# Substitutions in a minibinder against a bacterial ester cyclase

The target is a bacterial ester cyclase: MTDARTVIDAHIDAFNTREPANEPWSSDAELIAPGGSFAGRDQVLGFLSVFQGAFPDGRLSVHSYVIDAEHASVEGVFAGVHDGVLQSPQGAVDPTGRSVTFRWSATYGVRGSELVSEHLYFDQLDFLGQLGLLPG

The starting minibinder is: SGPSPENMKDVRKILRLMRRNFNSPDEAAGWLLMVAQHYGISTKALNDFTEENYEEVFAKALADDKLRELALKFLKEADRRRREREGLPPDEDD

Folding the sequences together gives this model.
Amino acid sequence: MTDARTVIDAHIDAFNTREPANEPWSSDAELIAPGGSFAGRDQVLGFLSVFQGAFPDGRLSVHSYVIDAEHASVEGVFAGVHDGVLQSPQGAVDPTGRSVTFRWSATYGVRGSELVSEHLYFDQLDFLGQLGLLPG
Amino acid sequence: SGPSPENMKDVRKILRLMRRNFNSPDEAAGWLLMVAQHYGISTKALNDFTEENYEEVFAKALADDKLRELALKFLKEADRRRREREGLPPDEDD
Repeated sequence: MTDARTVIDAHIDAFNTREPANEPWSSDAELIAPGGSFAGRDQVLGFLSVFQGAFPDGRLSVHSYVIDAEHASVEGVFAGVHDGVLQSPQGAVDPTGRSVTFRWSATYGVRGSELVSEHLYFDQLDFLGQLGLLPG
Repeated sequence: SGPSPENMKDVRKILRLMRRNFNSPDEAAGWLLMVAQHYGISTKALNDFTEENYEEVFAKALADDKLRELALKFLKEADRRRREREGLPPDEDD
């Protein structure tokens, strides 16, 4: 049996190397994020692709794991340069050239060697602020 | 029901703009899902999305008048900014 950390790390690696075929998302996967929910492997890849497009060199890293028989939770960082277009639901944001480093947390559901869910949390105000998109 | 012939003109323009302004059908789908959810529009039409069927699925989703109008508005502005950034002439279809 593949442990939860190995599956999560496979996702992080596939995301960072831009290799969607290597993503461990199941066909029935679900991702819930501040920007919406995504049902099925293809929609999940769609959500991830928006970040990869805005940050061509963007990378996820995991800094801590809490793995339980019923849960797998992580804390990590996303770091990248805003050199692509950010396709936001309120309009495209042209590349700003700004660097971001923001913390994220997620609870993952794992089934065998597949990810079946991710509940993703990050501070959108902090993210937008680092991009210079907040007043003041 | 599906888009009218006039609305299909707008749908085809949206699909063309998506090909110009997104890196992949996945990115376009992620964006369209986020727009729909942000504005309270059903995402049911997108349930069957894959990279192989995206044009058909997007056309079905864009039968919704509000989603189609939002997509066209946002993509026209995104394309205008991209063309300005890349030193290209304005799009004749605008």

Every structure and binding effect described here is computed, not measured.

## 1. Arg81Lys

Arg81, in the binder's fourth helix, rests against the target's Asp94 and forms a salt bridge with it. How does Arg81Lys affect the bound state?

It is predicted to stabilise it, and the substitution is carried forward. Lys81 still touches Asp94 but trades the salt bridge for a hydrogen bond to the backbone of target Ala92. The shorter side chain may fit this target loop more comfortably.

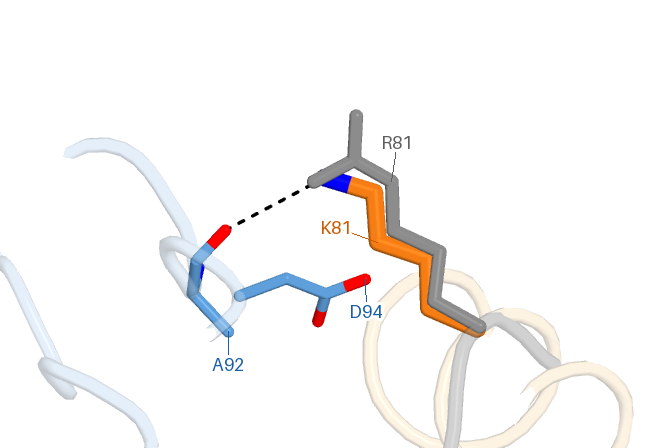
Arg81Lys beside target Ala92 and Asp94, with the old side chain in gray, the new one in orange and target residues in blue. Throughout, dashed lines are the polar contacts of just the one model drawn; the text follows the consensus of the predictions, so the two can differ.

## 2. Lys81Tyr

The binder's Lys81 now reaches both Ala92 and Asp94 on the target. Is binding impaired by Lys81Tyr?

Yes, predicted binding is severely impaired, so lysine stays. No reliable bound arrangement emerges. A rigid, uncharged ring is probably a poor replacement for a flexible, positive side chain beside an aspartate.

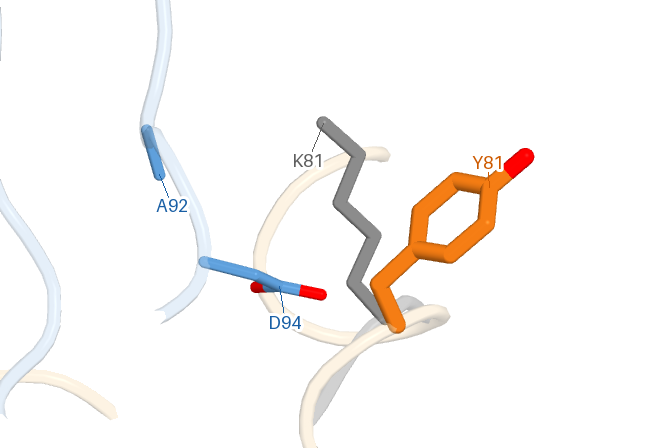
Lys81Tyr laid onto the earlier design's pose, with target Ala92 and Asp94.

## 3. Trp31Tyr

Trp31, in the binder's second helix, lies against target Gln87 and hydrogen-bonds to the backbone of target Ser88. Is Trp31Tyr bad news for binding?

Yes, modelled binding suffers badly, and tryptophan is kept. The variant cannot be placed on the target with confidence. Although also aromatic, tyrosine probably cannot reproduce both the broad face of the indole ring and the position of its hydrogen-bond donor.

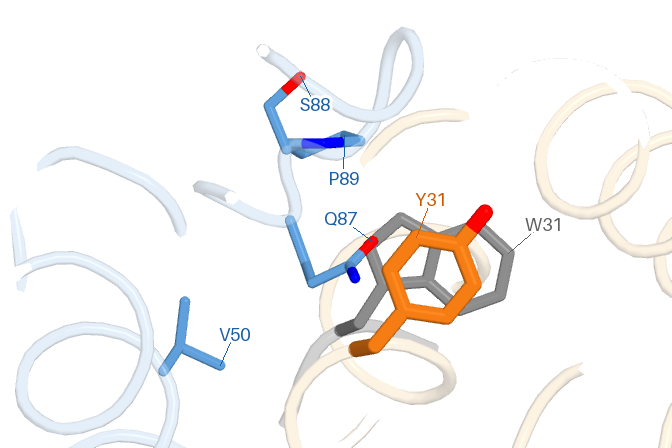
Trp31Tyr with target Val50, Gln87, Ser88 and Pro89.

## 4. Leu46Phe

Leu46, in a binder loop, uses its backbone to hydrogen-bond to target Gln43. What does Leu46Phe do to the bound state?

Its computed stability is about the same, and the best design so far keeps leucine. Phe46 makes the same hydrogen bond. Because that bond comes from the main chain, the side chain plausibly matters little.

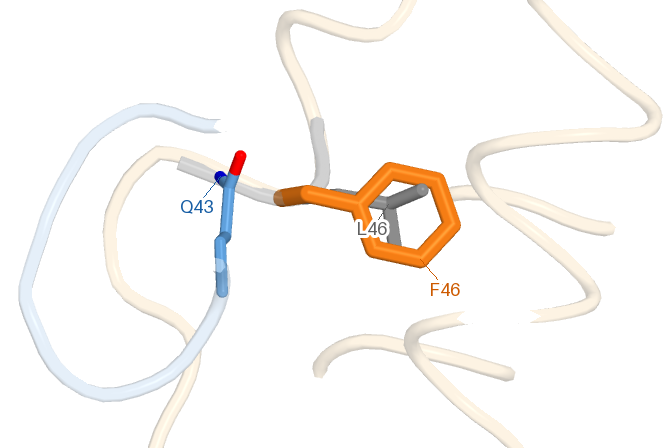
Leu46Phe beside target Gln43.

## 5. Met34Leu and His38Tyr

In the binder's second helix, Met34 touches the target's Phe38, Val50 and Pro89, while His38 meets the target's Pro89 and Gln90. Do Met34Leu and His38Tyr together impair binding?

Not at all; predicted binding is enhanced, and both are carried forward. Leu34 keeps methionine's contacts and adds target Gly35. Tyr38 keeps histidine's and adds a hydrogen bond to Gln90. Snugger hydrophobic packing or the new bond could be responsible, but this variant alone cannot separate them.

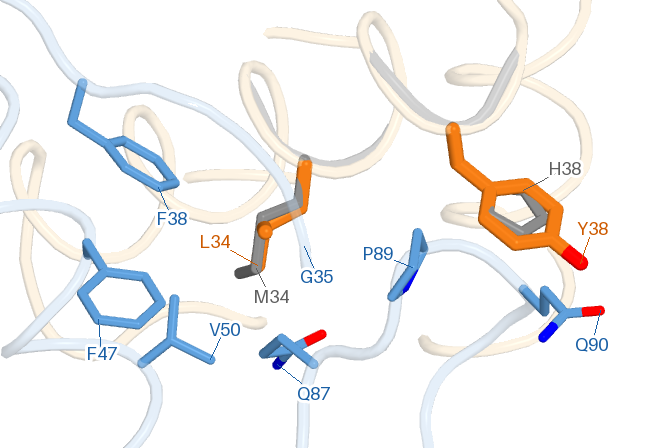
Met34Leu and His38Tyr with target residues including Gly35, Phe38, Val50, Pro89 and Gln90.

## 6. Val35Ile

Val35, also in the binder's second helix, sits against target Pro89. Does Val35Ile spell trouble for binding?

Yes, binding is expected to suffer, so valine stays. Ile35 touches the same proline, and the contacts do not explain the loss. There may simply be little room for an extra carbon.

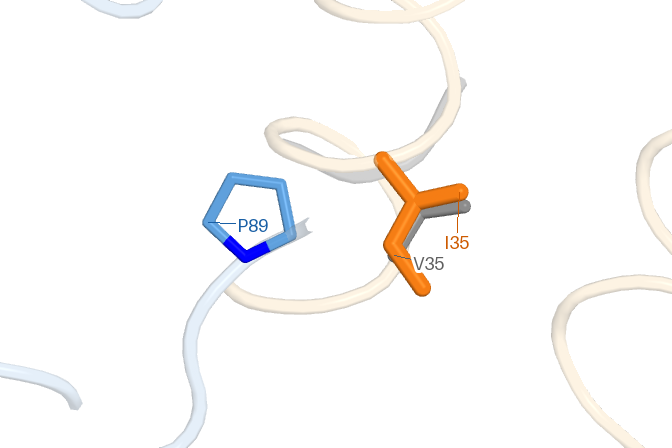
Val35Ile beside target Pro89.

## 7. Phe49Val

Phe49, in a binder loop, leans on Asp42 in a target helix. How would you describe the effect of Phe49Val on the bound state?

The modelled bound state is greatly destabilised, and phenylalanine is retained. Val49 only grazes Asp42. Elsewhere, binder Glu27 loses target Gln87, and binder Leu34 loses target Gly35 and Val50. These wider losses suggest that the large ring helps seat the second helix against the target.

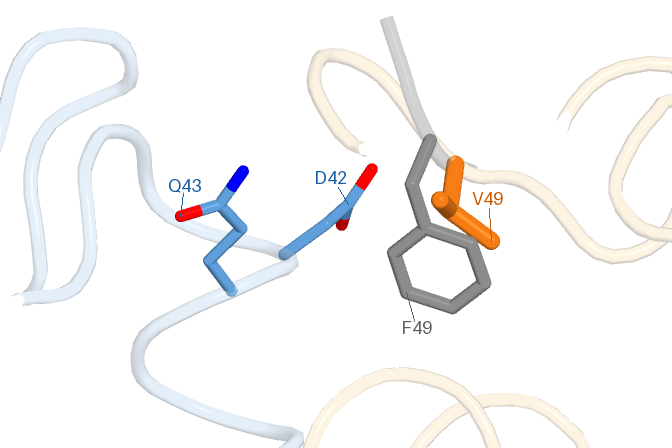
Phe49Val with target Asp42 and Gln43.

## 8. Tyr38His

The binder's Tyr38 contacts target Pro89 and Gln90 and hydrogen-bonds to the latter. Is binding impaired by Tyr38His, which restores the starting residue while leaving binder Leu34 in place?

Yes, computed binding is impaired, so tyrosine stays. His38 touches both target residues but lacks the hydrogen bond. This isolates one half of the earlier pair: tyrosine contributes in its own right, probably because its hydroxyl reaches Gln90. The contribution of Leu34 remains unresolved.

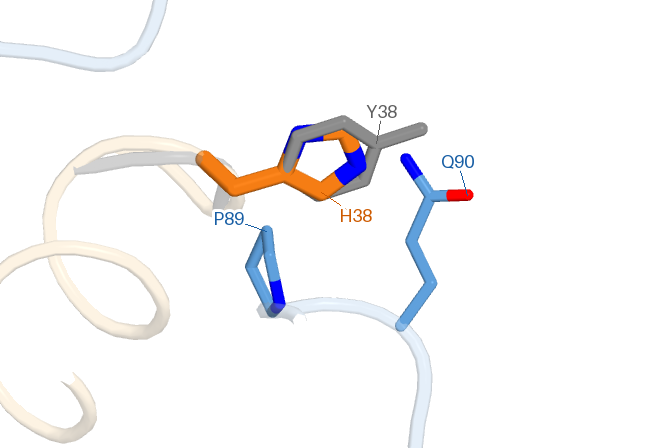
Tyr38His with target Pro89 and Gln90.

## 9. Leu33Tyr

Leu33, in the binder's second helix, nestles against the target's Phe38 and Gln43. Is Leu33Tyr bad news for binding?

Yes, predicted binding falls sharply, and leucine is kept. There is no dependable model of the complex from which to read contacts. A longer, stiffer side chain with a polar tip may not fit the space that leucine fills.

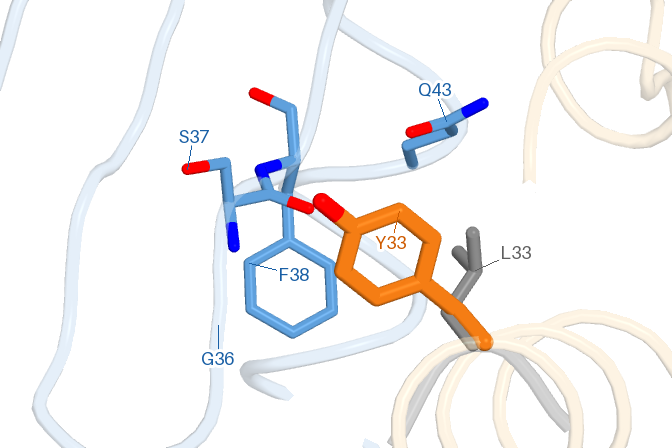
Leu33Tyr laid onto the earlier design's pose, with target Gly36, Ser37, Phe38 and Gln43.

## 10. Glu27Lys

Glu27, early in the binder's second helix, touches target Ser49, Val50 and Gln87. What is the impact of Glu27Lys on the bound state?

It is predicted to be strongly destabilised, so glutamate stays. The variant finds no convincing position on the target. None of glutamate's three partners is charged, so a broken salt bridge with them is not the explanation. Lysine's length or reversed charge may instead disturb the local fit or the binder's own helix.

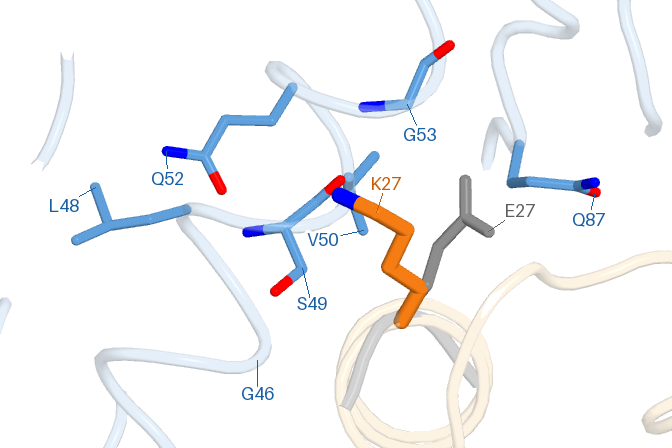
Glu27Lys laid onto the earlier design's pose, with target residues including Ser49, Val50 and Gln87.

## 11. Phe74Gln

Phe74, in the binder's fourth helix, lies over Gln90 and Gly91 in the target loop. Does Phe74Gln impair binding?

Yes, modelled binding weakens, and phenylalanine remains. Gln74 still touches Gln90 and even gains hydrogen bonds to the backbone of target Pro89 and Gly91. Polar groups must shed water to form such bonds, so the gain probably fails to repay the loss of a nonpolar surface.

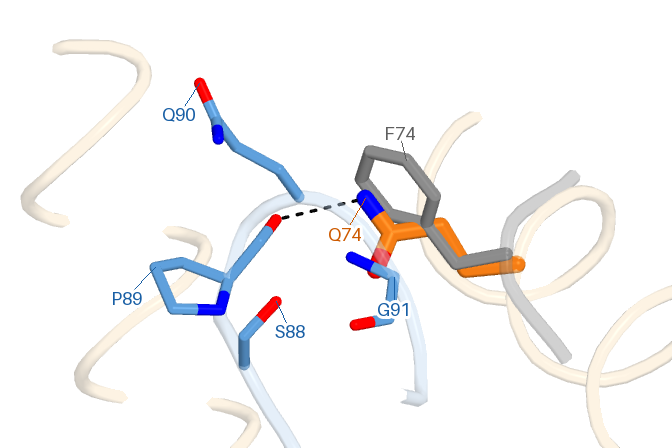
Phe74Gln with target Ser88, Pro89, Gln90 and Gly91.

## 12. Asp26Lys

In the best design so far, Asp26 of the binder's second helix only brushes target Asp42, Leu45, Gly46 and Ser49. Is Asp26Lys bad news for binding?

Yes, binding is expected to suffer heavily, and the substitution is dropped. A positive charge near Asp42 looks attractive on paper, yet no trustworthy bound arrangement results, leaving the cause unclear. Opposite charge alone does not appear to be what this spot needs.

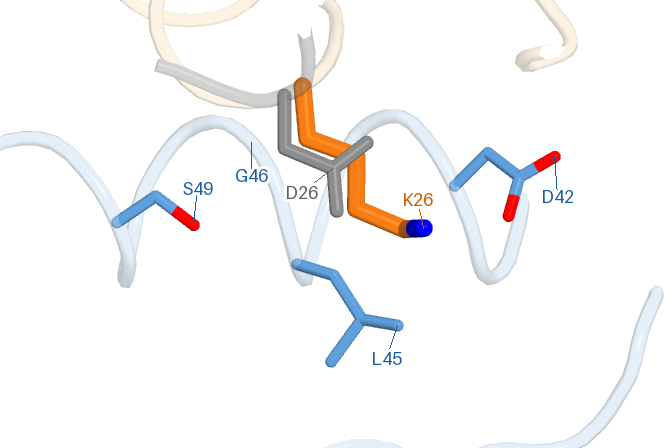
Asp26Lys with target Asp42, Leu45, Gly46 and Ser49.

## 13. Phe22Gln

Phe22, in the loop between the binder's first two helices, rests on target Gln87. How does the bound state respond to Phe22Gln?

Its computed stability drops steeply, so phenylalanine stays. The binder's placement becomes uncertain. A hydrophobic side chain may be needed here to cover Gln87 or to hold the binder's loop in shape.

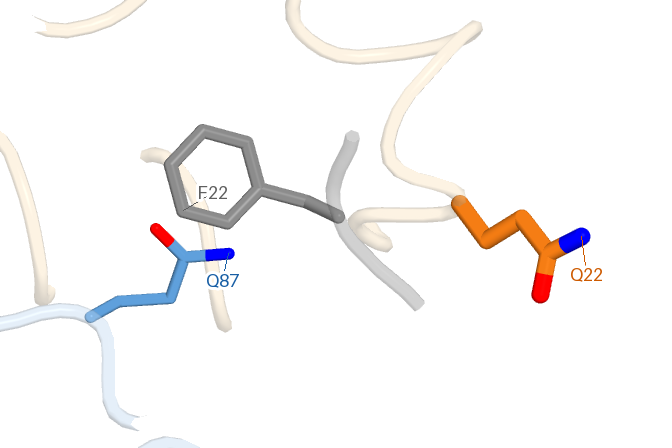
Phe22Gln laid onto the earlier design's pose, beside target Gln87.

## 14. Asp26Tyr

The binder's Asp26 still makes only glancing contact with target Asp42, Leu45, Gly46 and Ser49. Is binding impaired by Asp26Tyr?

No, predicted binding is enhanced, and this variant becomes the best design so far. Tyr26 hydrogen-bonds to Asp42 and settles against Asp42, Leu45 and Gly46. It also removes a negative charge near the target's aspartate, but so does lysine. The likelier advantage is a ring that covers the helix surface, combined with the new hydrogen bond.

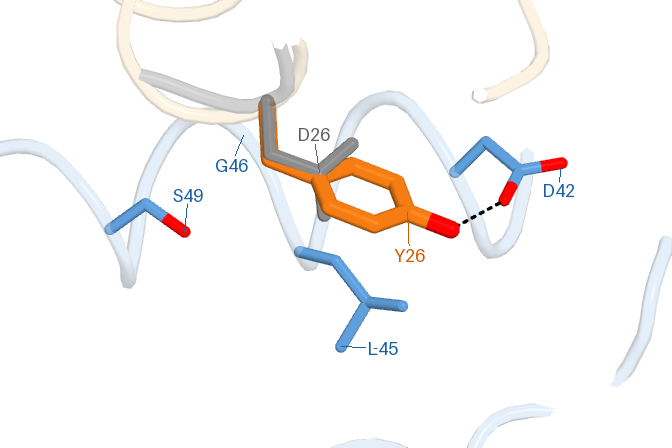
Asp26Tyr with target Asp42, Leu45, Gly46 and Ser49.

## 15. Glu27Leu and Phe74Gln

Binder Glu27 contacts target Ser49, Val50 and Gln87, and binder Phe74 covers target Gln90 and Gly91. Are Glu27Leu and Phe74Gln together bad news for binding?

Yes, modelled binding suffers greatly, and neither is kept. Leu27 retains glutamate's partners, while Gln74 touches Gly91 and hydrogen-bonds to the backbone of target Pro89. Elsewhere, binder Asn21 loses its backbone hydrogen bond to Gln87, and binder Tyr26 loses its bond to target Asp42 and its contact with target Gly46. The interface appears to shift. Phe74Gln is unfavourable alone in an earlier design, but the share due to each substitution here is unknown.

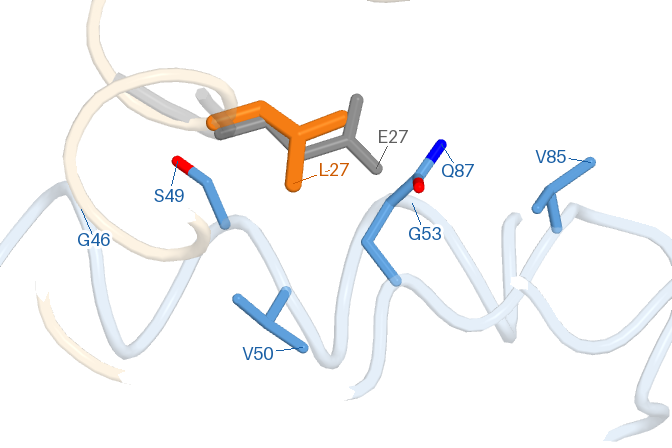
Glu27Leu with target residues including Gly46, Ser49, Val50 and Gln87.

## 16. Phe74Leu

The binder's Phe74 still sits over target Gln90 and Gly91. How would you characterise the impact of Phe74Leu on the bound state?

Its predicted stability is essentially unaltered, and the best design so far keeps phenylalanine. Leu74 only skims target Pro89, Gln90 and Gly91. Set beside the glutamine result, this suggests that nonpolar character matters more here than close contact with the target.

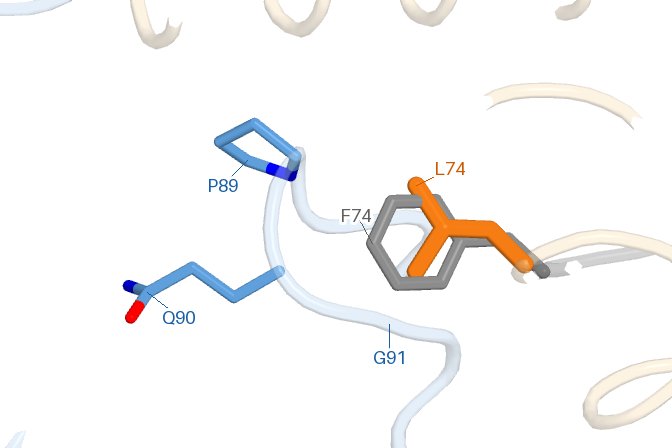
Phe74Leu with target Pro89, Gln90 and Gly91.

## 17. Phe22Met

The binder's Phe22 lies against target Gln87. Is binding impaired by Phe22Met?

No, computed binding is roughly preserved, though the substitution is not carried forward. Met22 keeps the contact with Gln87. Methionine and glutamine are similar in size, so their different outcomes point to a need for hydrophobicity, with the aromatic ring optional.

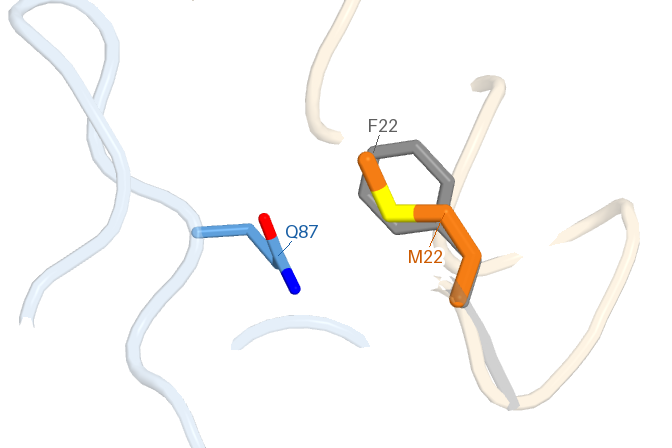
Phe22Met beside target Gln87.

## 18. Tyr26Trp and Glu27Arg

Binder Tyr26 hydrogen-bonds to target Asp42 and covers target Leu45 and Gly46, while its neighbour Glu27 meets target Ser49, Val50 and Gln87. Do Tyr26Trp and Glu27Arg together spell trouble for binding?

Yes, predicted binding suffers severely, and both are dropped. No well-defined complex emerges. Tryptophan lacks tyrosine's hydroxyl, and arginine repeats the charge reversal of Glu27Lys. Either or both could be responsible.

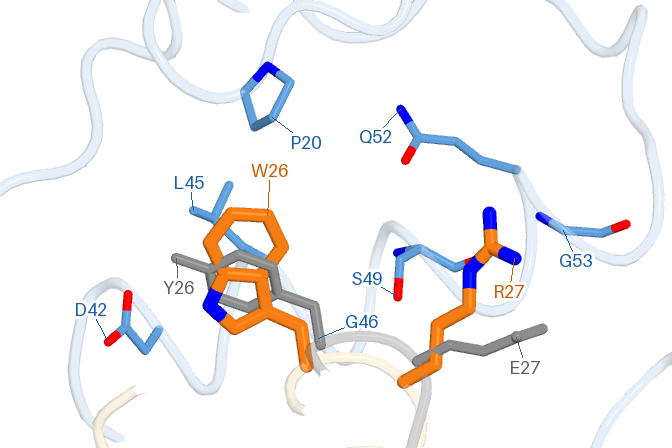
Tyr26Trp and Glu27Arg with target residues including Asp42, Leu45, Gly46 and Ser49.

## What this target wants from a binder

The best design overall is variant 14, which carries Asp26Tyr, Met34Leu, His38Tyr and Arg81Lys. It is predicted to bind far better than the starting design, and its interface is modelled with confidence.

Its sequence is: SGPSPENMKDVRKILRLMRRNFNSPYEAAGWLLLVAQYYGISTKALNDFTEENYEEVFAKALADDKLRELALKFLKEADRKRREREGLPPDEDD

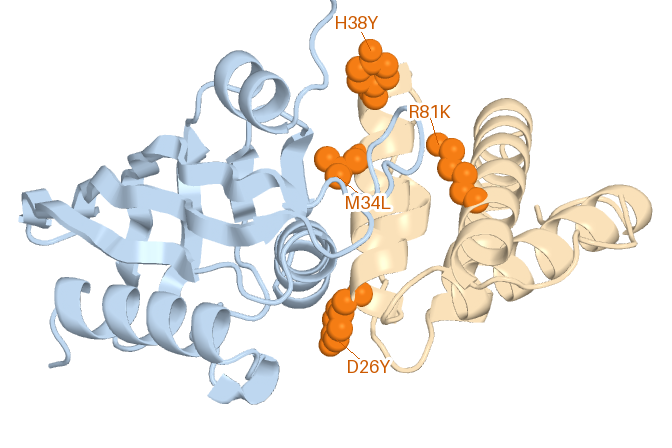
The whole final complex, with the target in pale blue, the binder in pale orange and the side chains that differ from the start as orange spheres.

The predictions favour a binder whose second helix spans three parts of the target: the strand around Phe38, the helix from Asp42 to Val50, and the loop from Gln87 to Gln90. Against the target helix, they favour tyrosine at binder position 26, offering both a ring and a hydrogen bond, with glutamate retained at 27. Against the strand, binder Leu33 and Leu34 supply compact hydrophobic surfaces, and the untested Gln37 hydrogen-bonds to the target backbone. Against the loop, the preferred binder residues are a small Val35 and two hydrogen-bonding aromatics, Trp31 and Tyr38.

Outside that helix, the predictions favour a large ring at binder position 49 and nonpolar side chains at 22 (phenylalanine or methionine) and 74 (phenylalanine or leucine). Near target Asp94, they prefer lysine at binder position 81, alongside the salt bridge from the untested binder Arg85. Binder positions 21 and 46 bond through their backbones, and 46 accepts leucine or phenylalanine.

In the binder, the predictions argue against lysine at 26 or 27, glutamine at 22 or 74, tyrosine at 31, 33 or 81, extra bulk at 35, and shrinking 49 to valine. A new hydrogen bond is favoured where the existing packing survives, as at 26, 38 and 81, but not where it costs a hydrophobic side chain, as at 74.